# Substitutions in a Nanobody Against the Bacterial Pathogenicity Locus Protein

Target, the Pathogenicity locus protein: MKSDLLSIPGIGRTFVKDFARIGIHSISDLVGQDPSALYQSLCEVNAAEAHATSKNYLYVFRMAVYYANGGRDSTKLKWHVWKD

Starting nanobody, numbered sequentially: EVQLVESGGGLVQPGGSLRLSCAASGFDFSIFYMSWVRQAPGKGLEWVATINNDGSRIYYVDSVKGRFTISRDNAKKSLYLQMNSLRAEDTAVYYCARLYGAAPGEDALKYISHRGQGTLVTVSS

Here is the predicted structure of the unmutated complex.
């Protein structure tokens, strides 16, 4: 029942809910995912509800995929360092 | 502007083969998981197969394993389904589907972001 996504540094319950909305339920679901595809998917789901999506989600997705693929450098486990 | 256009359906005898194609446009095909789903007459949608973005992970419903092969060509923005040893119960409209996330199996039906108009496969003697 509890999501292992909460184990990713900086990932709280709000992000776990948003992940679930786009079919991501565990860290293993993130392995090999493209952060831009995840962001586009969330944008589409939010737009269907007449909501905009912050670009910060793309940066969080980049960090989360890095973690899922085995990344453990603590300086990279901050979403804002993944900004363009 | 996302478009998915299926082709290759038709009438075939039991034991026969067909190859379905799906032409994708209006999005970056190479970064999305893709699926084939089907709908038999009078039935709901059924998940058939899923392929990840680079083709390294492939999943099938048990009833088609060993008979169907999903593949993709990212340079041509195309998805394929090779169907061999066809049976009457394979009769359905087959749809090309782009997925959110990576939910293979019956859960893929919940995460279809876009679906084409379908191509009819009829398996009949």
């Amino acid at each position: 029942m509890k999501s292992d996504l909460l184990s990713i540094p900086g990932i709280g319950r709000t992000f776990v809910k948003d992940f679930a909305r786009i079919g991501i339920h565990s860290i293993s679901d993130l392995v090999g995912q493209d952060p831009s595809a995840l962001y586009q998917s969330l944008c589409e789901v939010n737009a269907a509800e007449a909501h905009a999506t912050s670009k910060n989600y793309l940066y969080v997705f980049r960090m989360a995929v890095y973690y899922a693929n085995g990344g453990r450098d603590s300086t990279k486990l901050k979403w804002h360092v993944w900004k363009d | 502007e996302v478009q998915l256009v299926e082709s290759g359906g038709g009438l075939v005898q039991p034991g026969g083969s067909l190859r379905l194609s799906c032409a994708a446009s209006g999005f970056d095909f190479s970064i999305f998981y893709m699926s084939w789903v089907r709908q038999a007459p009078g039935k709901g949608l059924e998940w058939v197969a899923t392929i990840n973005n680079d083709g390294s992970r492939i999943y099938y419903v048990d009833s088609v394993k060993g008979r169907f092969t999903i593949s993709r060509d990212n340079a041509k923005k195309s998805l394929y389904l090779q169907m061999n040893s066809l049976r009457a119960e394979d009769t359905a409209v087959y749809y090309c589907a782009r997925l959110y996330g990576a939910a293979p199996g019956e859960d893929a039906l919940k995460y279809i972001s876009h679906r084409g108009q379908g191509t009819l496969v009829t398996v009949s003697s």

All structures and binding effects described here were predicted by computation rather than measured.

## Candidate 1: G101D and H114Y

The G101D/H114Y variant was predicted to form a far weaker complex than the starting nanobody, the first reference. In the binder's CDR3, Gly101 had made a backbone-to-backbone hydrogen bond with target Ile22, while His114 only grazed target Glu44. The variant could not be placed confidently. A charged side chain may have disturbed the close backbone approach, although neither substitution was tested alone.

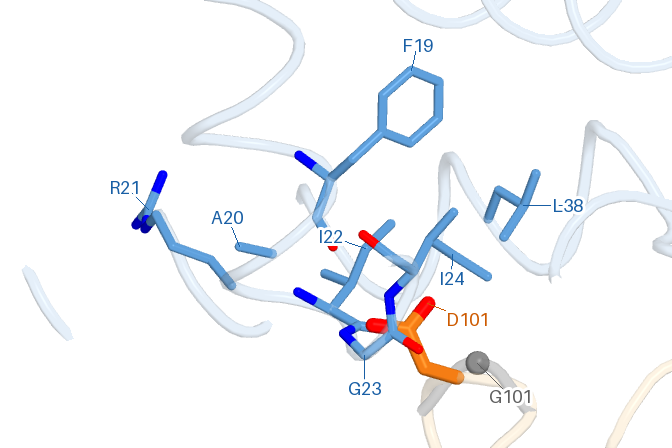
G101D laid onto the reference pose near target Ile22 and Gly23, with the old residue gray, the new orange and the target's residues blue. Each close-up shows one of several predicted models, with close polar atoms joined by dashes; the text goes by what most predictions agree on, which may be fewer bonds.

## Candidate 2: A102G and S113A

Under A102G and S113A, predicted affinity rose, and this candidate became the reference. Binder residue 102 kept its faint contacts with target Gly23, Ile24, Asp29 and Gln33 and added one with target Ile22. Binder residue 113 still skimmed target Glu44. Glycine may have let CDR3 settle more comfortably, but such marginal contacts did not explain the gain.

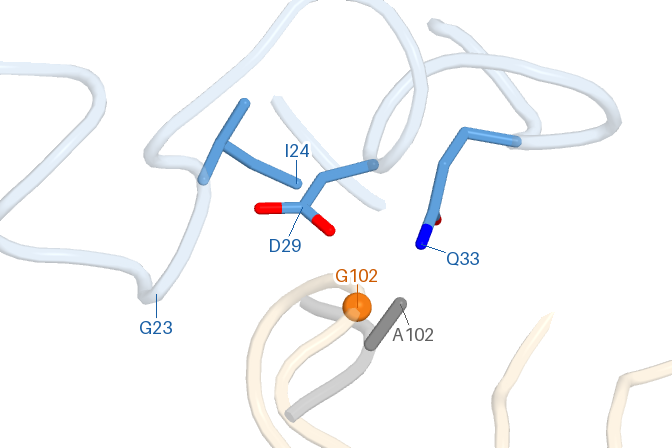
A102G beside target Gly23, Ile24, Asp29 and Gln33.

## Candidate 3: Y100M

Consider Y100M, which helped predicted binding and was carried forward. Binder Met100 lay against the same target residues as the tyrosine had: Ile22, Ser41 and Val45. Since the partners were unchanged, the flexible, nonpolar methionine probably fitted this helical surface better than a rigid ring.

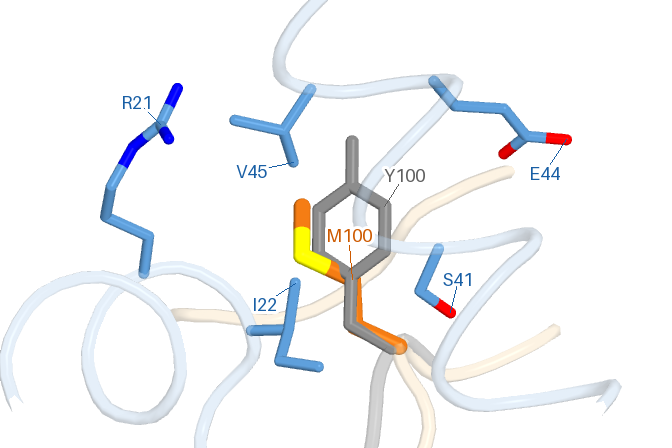
Y100M among target Ile22, Ser41 and Val45.

## Candidate 4: R57M and A113S

Variant R57M/A113S behaved as an improved binder in the predictions and became the reference. In the binder's CDR2, Arg57 had rested on target Val31, whereas Met57 found no lasting partner. Binder residue 113, serine once more, still brushed target Glu44, and a backbone hydrogen bond from binder Gly101 to target Gln33 disappeared. These changes offered no evident reason for the improvement.

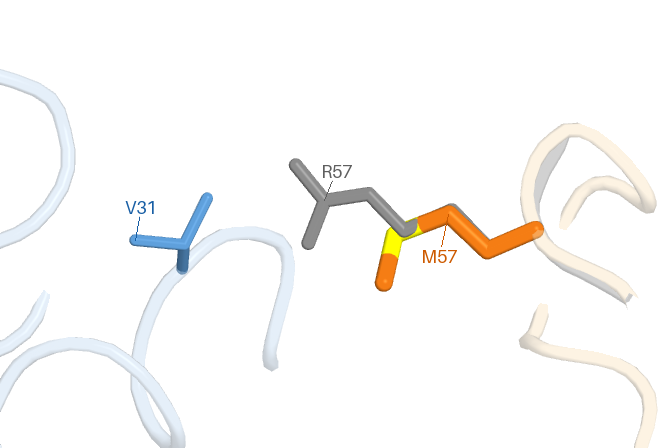
R57M near target Val31.

## Candidate 5: R98H and M100Y

For R98H with M100Y, computed affinity showed a steep decline from the reference. No reliable binding arrangement emerged. Binder Arg98 had formed a salt bridge with target Glu44, which a shorter, mostly neutral histidine would struggle to keep. The loss of binder Met100 from target Ile22, Ser41 and Val45 could also have been responsible.

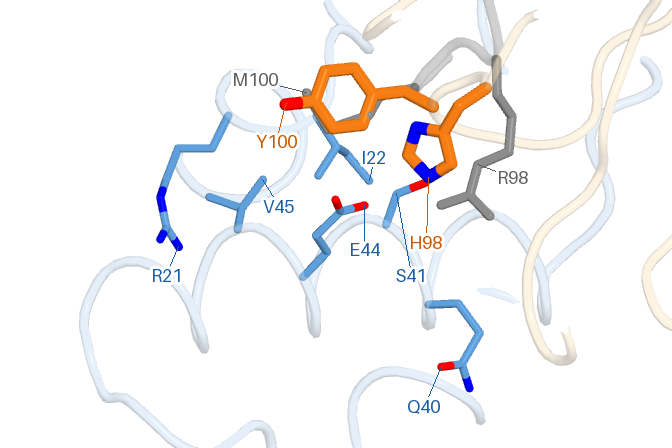
R98H and M100Y with target Ile22, Ser41, Glu44 and Val45.

## Candidate 6: N53F and H114W

The N53F/H114W variant was predicted to associate far less readily than the reference. Binder Asn53 had lightly touched target Gly32 and Asp34, as binder His114 had target Glu44. The variant's placement was uncertain. One or both sites may have lacked room for a larger aromatic group, or disfavored it beside an acidic residue.

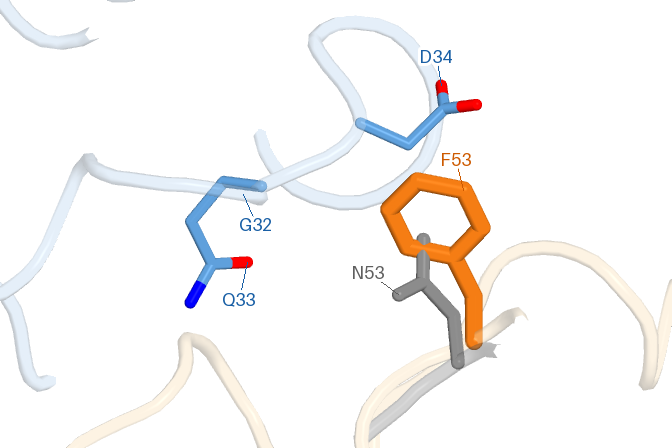
N53F beside target Gly32, Gln33 and Asp34.

## Candidate 7: Y111D

The modelled complex with the Y111D variant was far less tight than that of the reference. Binder Tyr111 had hydrogen-bonded to target His25 and the backbone of target Ala20 while covering target Ile22 and Gly23. With aspartate, no dependable structure of the complex was obtained. A short, charged side chain presumably supplied neither the ring's packing surface nor the hydroxyl's reach.

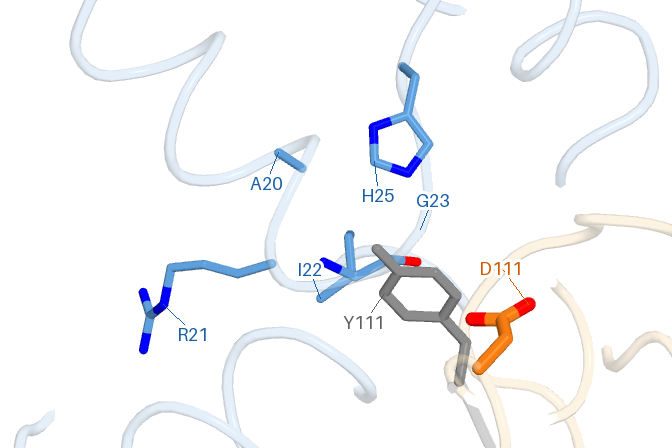
Y111D laid onto the reference pose near target Ala20, Ile22, Gly23 and His25.

## Candidate 8: F32T and G101Q

Under F32T and G101Q, expected affinity fell sharply. In the binder's CDR1, Phe32 had lain against the target helix at Ala37 and Gln40. The variant's contacts could not be assigned with confidence. Threonine may have covered too little of that helix, and glutamine may have crowded the backbone bond to target Ile22.

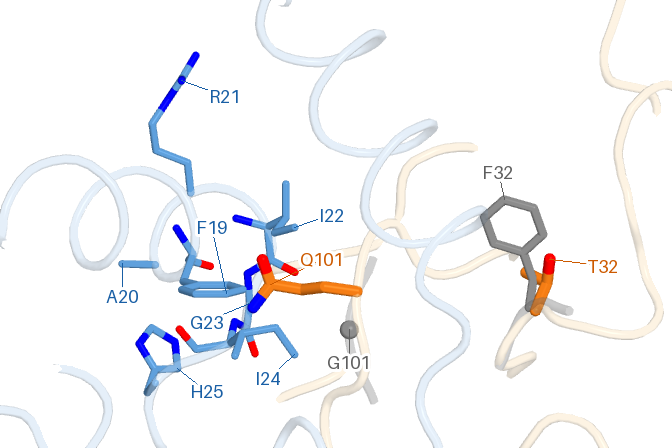
G101Q and F32T laid onto the reference pose, with target Phe19 through His25.

## Candidate 9: F32Y and M100Y

Next came F32Y with M100Y, which greatly hurt predicted binding. The model gave no trustworthy orientation. Binder residue 32 gained a hydroxyl where its ring had met target Ala37 and Gln40, but its effect could not be separated from the loss of binder Met100.

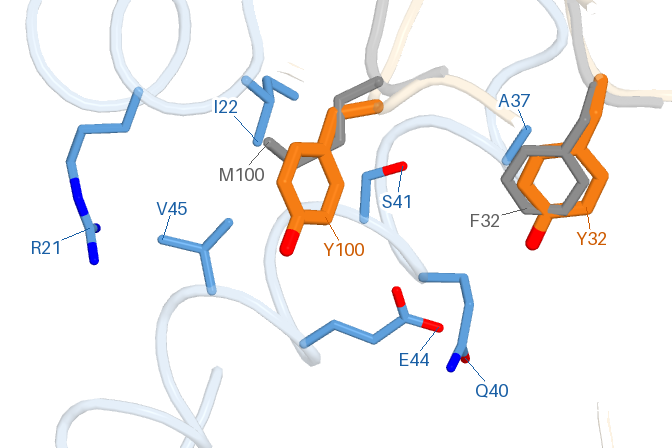
M100Y and F32Y with target Ile22, Ala37, Gln40, Ser41 and Val45.

## Candidate 10: F27H and G101M

Variant F27H/G101M was modelled as a severely compromised binder. Binder residue 27 lost its slight contact with target Gln40, and binder Met101 leaned on target Gly23 and Ile24 in place of the backbone bond to target Ile22.

New hydrogen bonds joined binder Asn53 to target Asp34, and the backbones of binder Met100 and Gly102 to target Ser41 and Gln33, respectively. However, binder Tyr33 left target Gln33, binder Met100 left target Val45, and binder Tyr111 lost its bond to target Ala20. The new bonds apparently did not compensate.

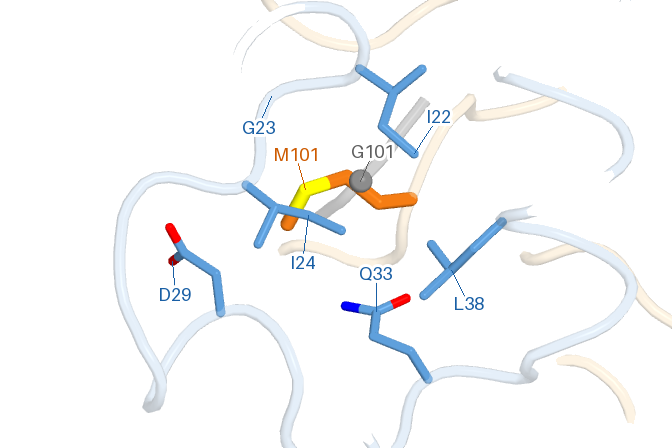
G101M beside target Ile22, Gly23 and Ile24.

## Candidate 11: M100Y

For M100Y alone, predicted affinity showed a large decline from the reference. Binder Tyr100 still met target Ile22, Ser41 and Val45, again suggesting that fit mattered more than the identity of the partners. This substitution could by itself have accounted for candidates 5 and 9, leaving the costs of R98H and F32Y unknown.

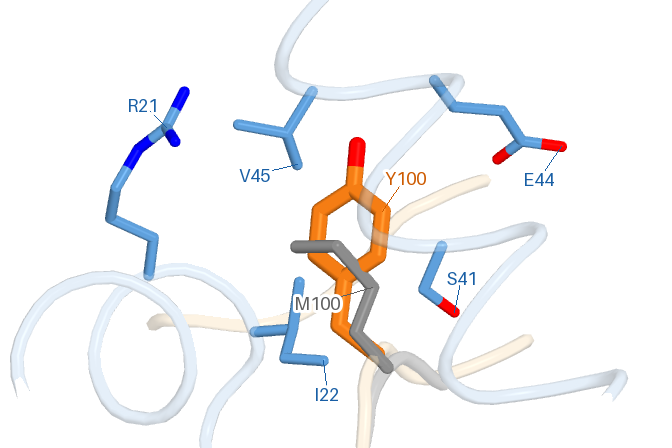
M100Y against target Ile22, Ser41 and Val45.

## Candidate 12: F32M and Y111R

The F32M/Y111R variant was computed to associate much less readily than the reference. The nanobody sat differently, with its residue 32 moving from target Ala37 and Gln40 to target Ser41 and Glu44. Binder Arg111 exchanged the tyrosine's contacts for a hydrogen bond to the backbone of target Gly23, plus packing and a salt bridge with target Asp29. The new charge pair seemed a poor trade for the original arrangement.

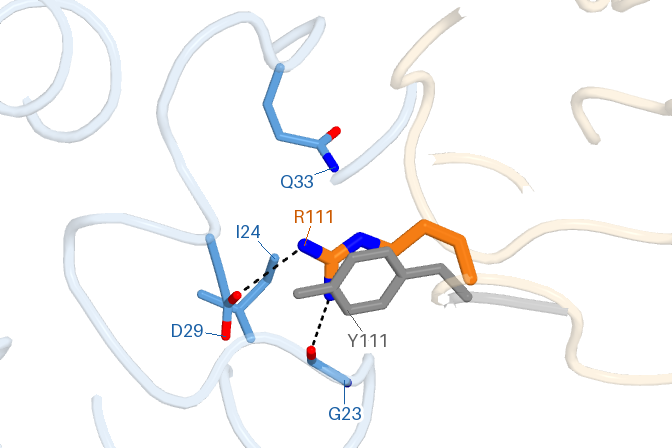
Y111R near target Gly23 and Asp29, with the reference binder laid onto the new pose.

## Candidate 13: F32Y and G101I

The complex with the F32Y/G101I variant was predicted to be much weaker than that of the reference. Its geometry remained unresolved. Branched isoleucine may have obstructed the backbone bond to target Ile22, though the added hydroxyl near target Ala37 and Gln40 could have contributed.

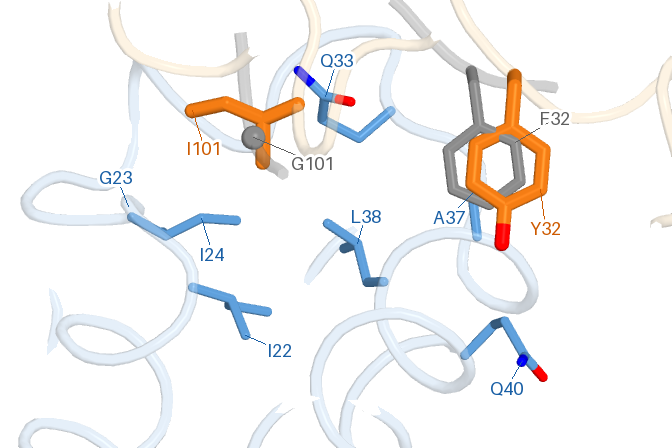
G101I and F32Y with target Ile22, Gly23, Ala37 and Gln40.

## Candidate 14: G102S and Y111L

Under G102S and Y111L, modelled affinity dropped steeply. Binder residue 102, previously just touching target Gln33, gained a hydrogen bond to the backbone of target Asp29. Binder Leu111, however, only grazed target Gly23, and packing was lost between binder Tyr33 and target Gln33 and between binder Met100 and target Val45. Given candidate 7, removing the tyrosine was the likelier cause.

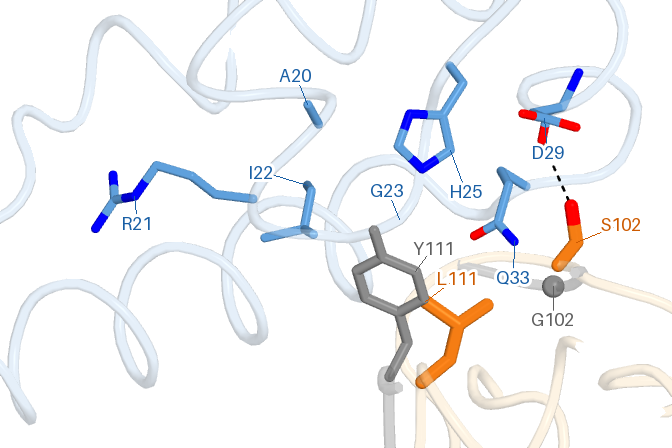
Y111L and G102S with target Ala20, Gly23, His25 and Asp29.

## Candidate 15: M100W

Consider M100W, which strongly impaired predicted binding. Binder Trp100 kept contact with target Ser41 and Val45 and added a hydrogen bond to target Glu44, but no longer packed against target Ile22. Together with the tyrosine results, this suggested that bulky aromatic rings suited the site poorly.

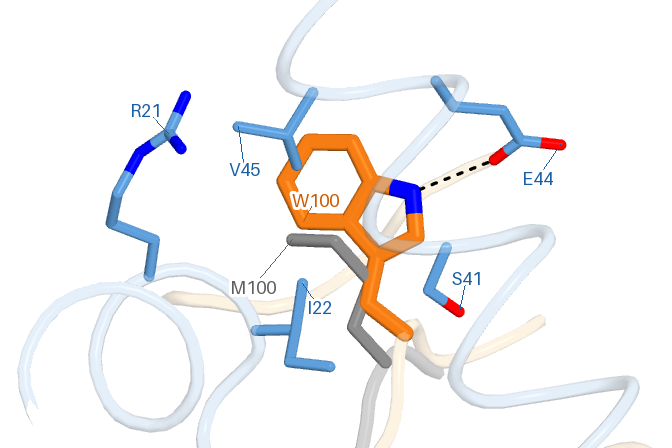
M100W among target Ile22, Ser41, Glu44 and Val45.

## Candidate 16: F32M and S113G

Variant F32M/S113G behaved as a much poorer binder in the predictions. No convincing placement was found. Methionine may have lacked the flat face that binder Phe32 presented to target Ala37 and Gln40, or glycine may have loosened CDR3 near target Glu44.

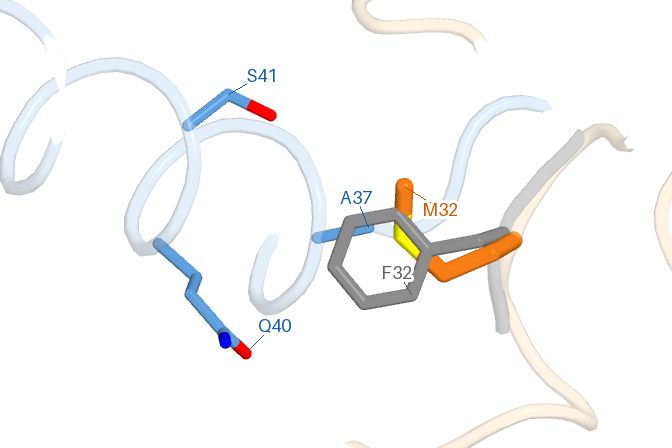
F32M laid onto the reference pose near target Ala37, Gln40 and Ser41.

## Candidate 17: I31L

For I31L, computed affinity declined from the reference. Binder Ile31 had fitted against target Asp34, Ser36 and Ala37, whereas leucine retained only the first of these. Binder Tyr111 also lost its hydrogen bond to the backbone of target Ala20. Because leucine and isoleucine are isomers, the position of the branch probably made the difference.

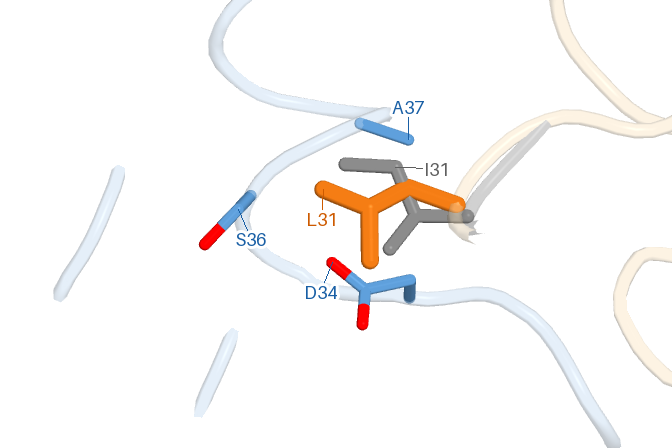
I31L beside target Asp34, Ser36 and Ala37.

## The design carrying R57M, Y100M and A102G

Candidate 4 was the best overall, with a confidently modelled interface and far better predicted binding than the start. It retained R57M, Y100M and A102G, while S113A had been reversed.

Final sequence: EVQLVESGGGLVQPGGSLRLSCAASGFDFSIFYMSWVRQAPGKGLEWVATINNDGSMIYYVDSVKGRFTISRDNAKKSLYLQMNSLRAEDTAVYYCARLMGGAPGEDALKYISHRGQGTLVTVSS

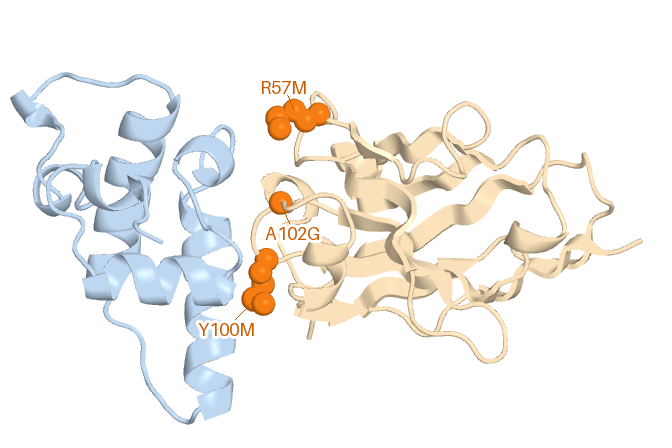
The final complex, with the target pale blue, the binder pale orange and the substitutions R57M, Y100M and A102G as orange spheres.

## What the target wanted from a binder

In the binder's CDR3, the predictions favored flexible, nonpolar Met100 against target Ile22, Ser41 and Val45. They also favored binder Tyr111, whose side chain combined packing on target Ile22 and Gly23 with hydrogen bonds to target Ala20 and His25. In CDR1, they preferred beta-branched Ile31 against target Asp34, Ser36 and Ala37. Single substitutions supported each preference.

Paired substitutions gave less direct support to binder Gly101 for backbone bonding with target Ile22, aromatic binder Phe32 on target Ala37 and Gln40, and positively charged binder Arg98 opposite target Glu44. Binder Tyr33 rested on target Gln33 but was never varied.

The predictions disfavored tyrosine or tryptophan at binder position 100, leucine at 31, and every candidate that replaced binder Phe32, Gly101 or Tyr111, as well as larger aromatic groups at 53 and 114 together. They favored preserving this fit over adding hydrogen bonds or salt bridges at its expense.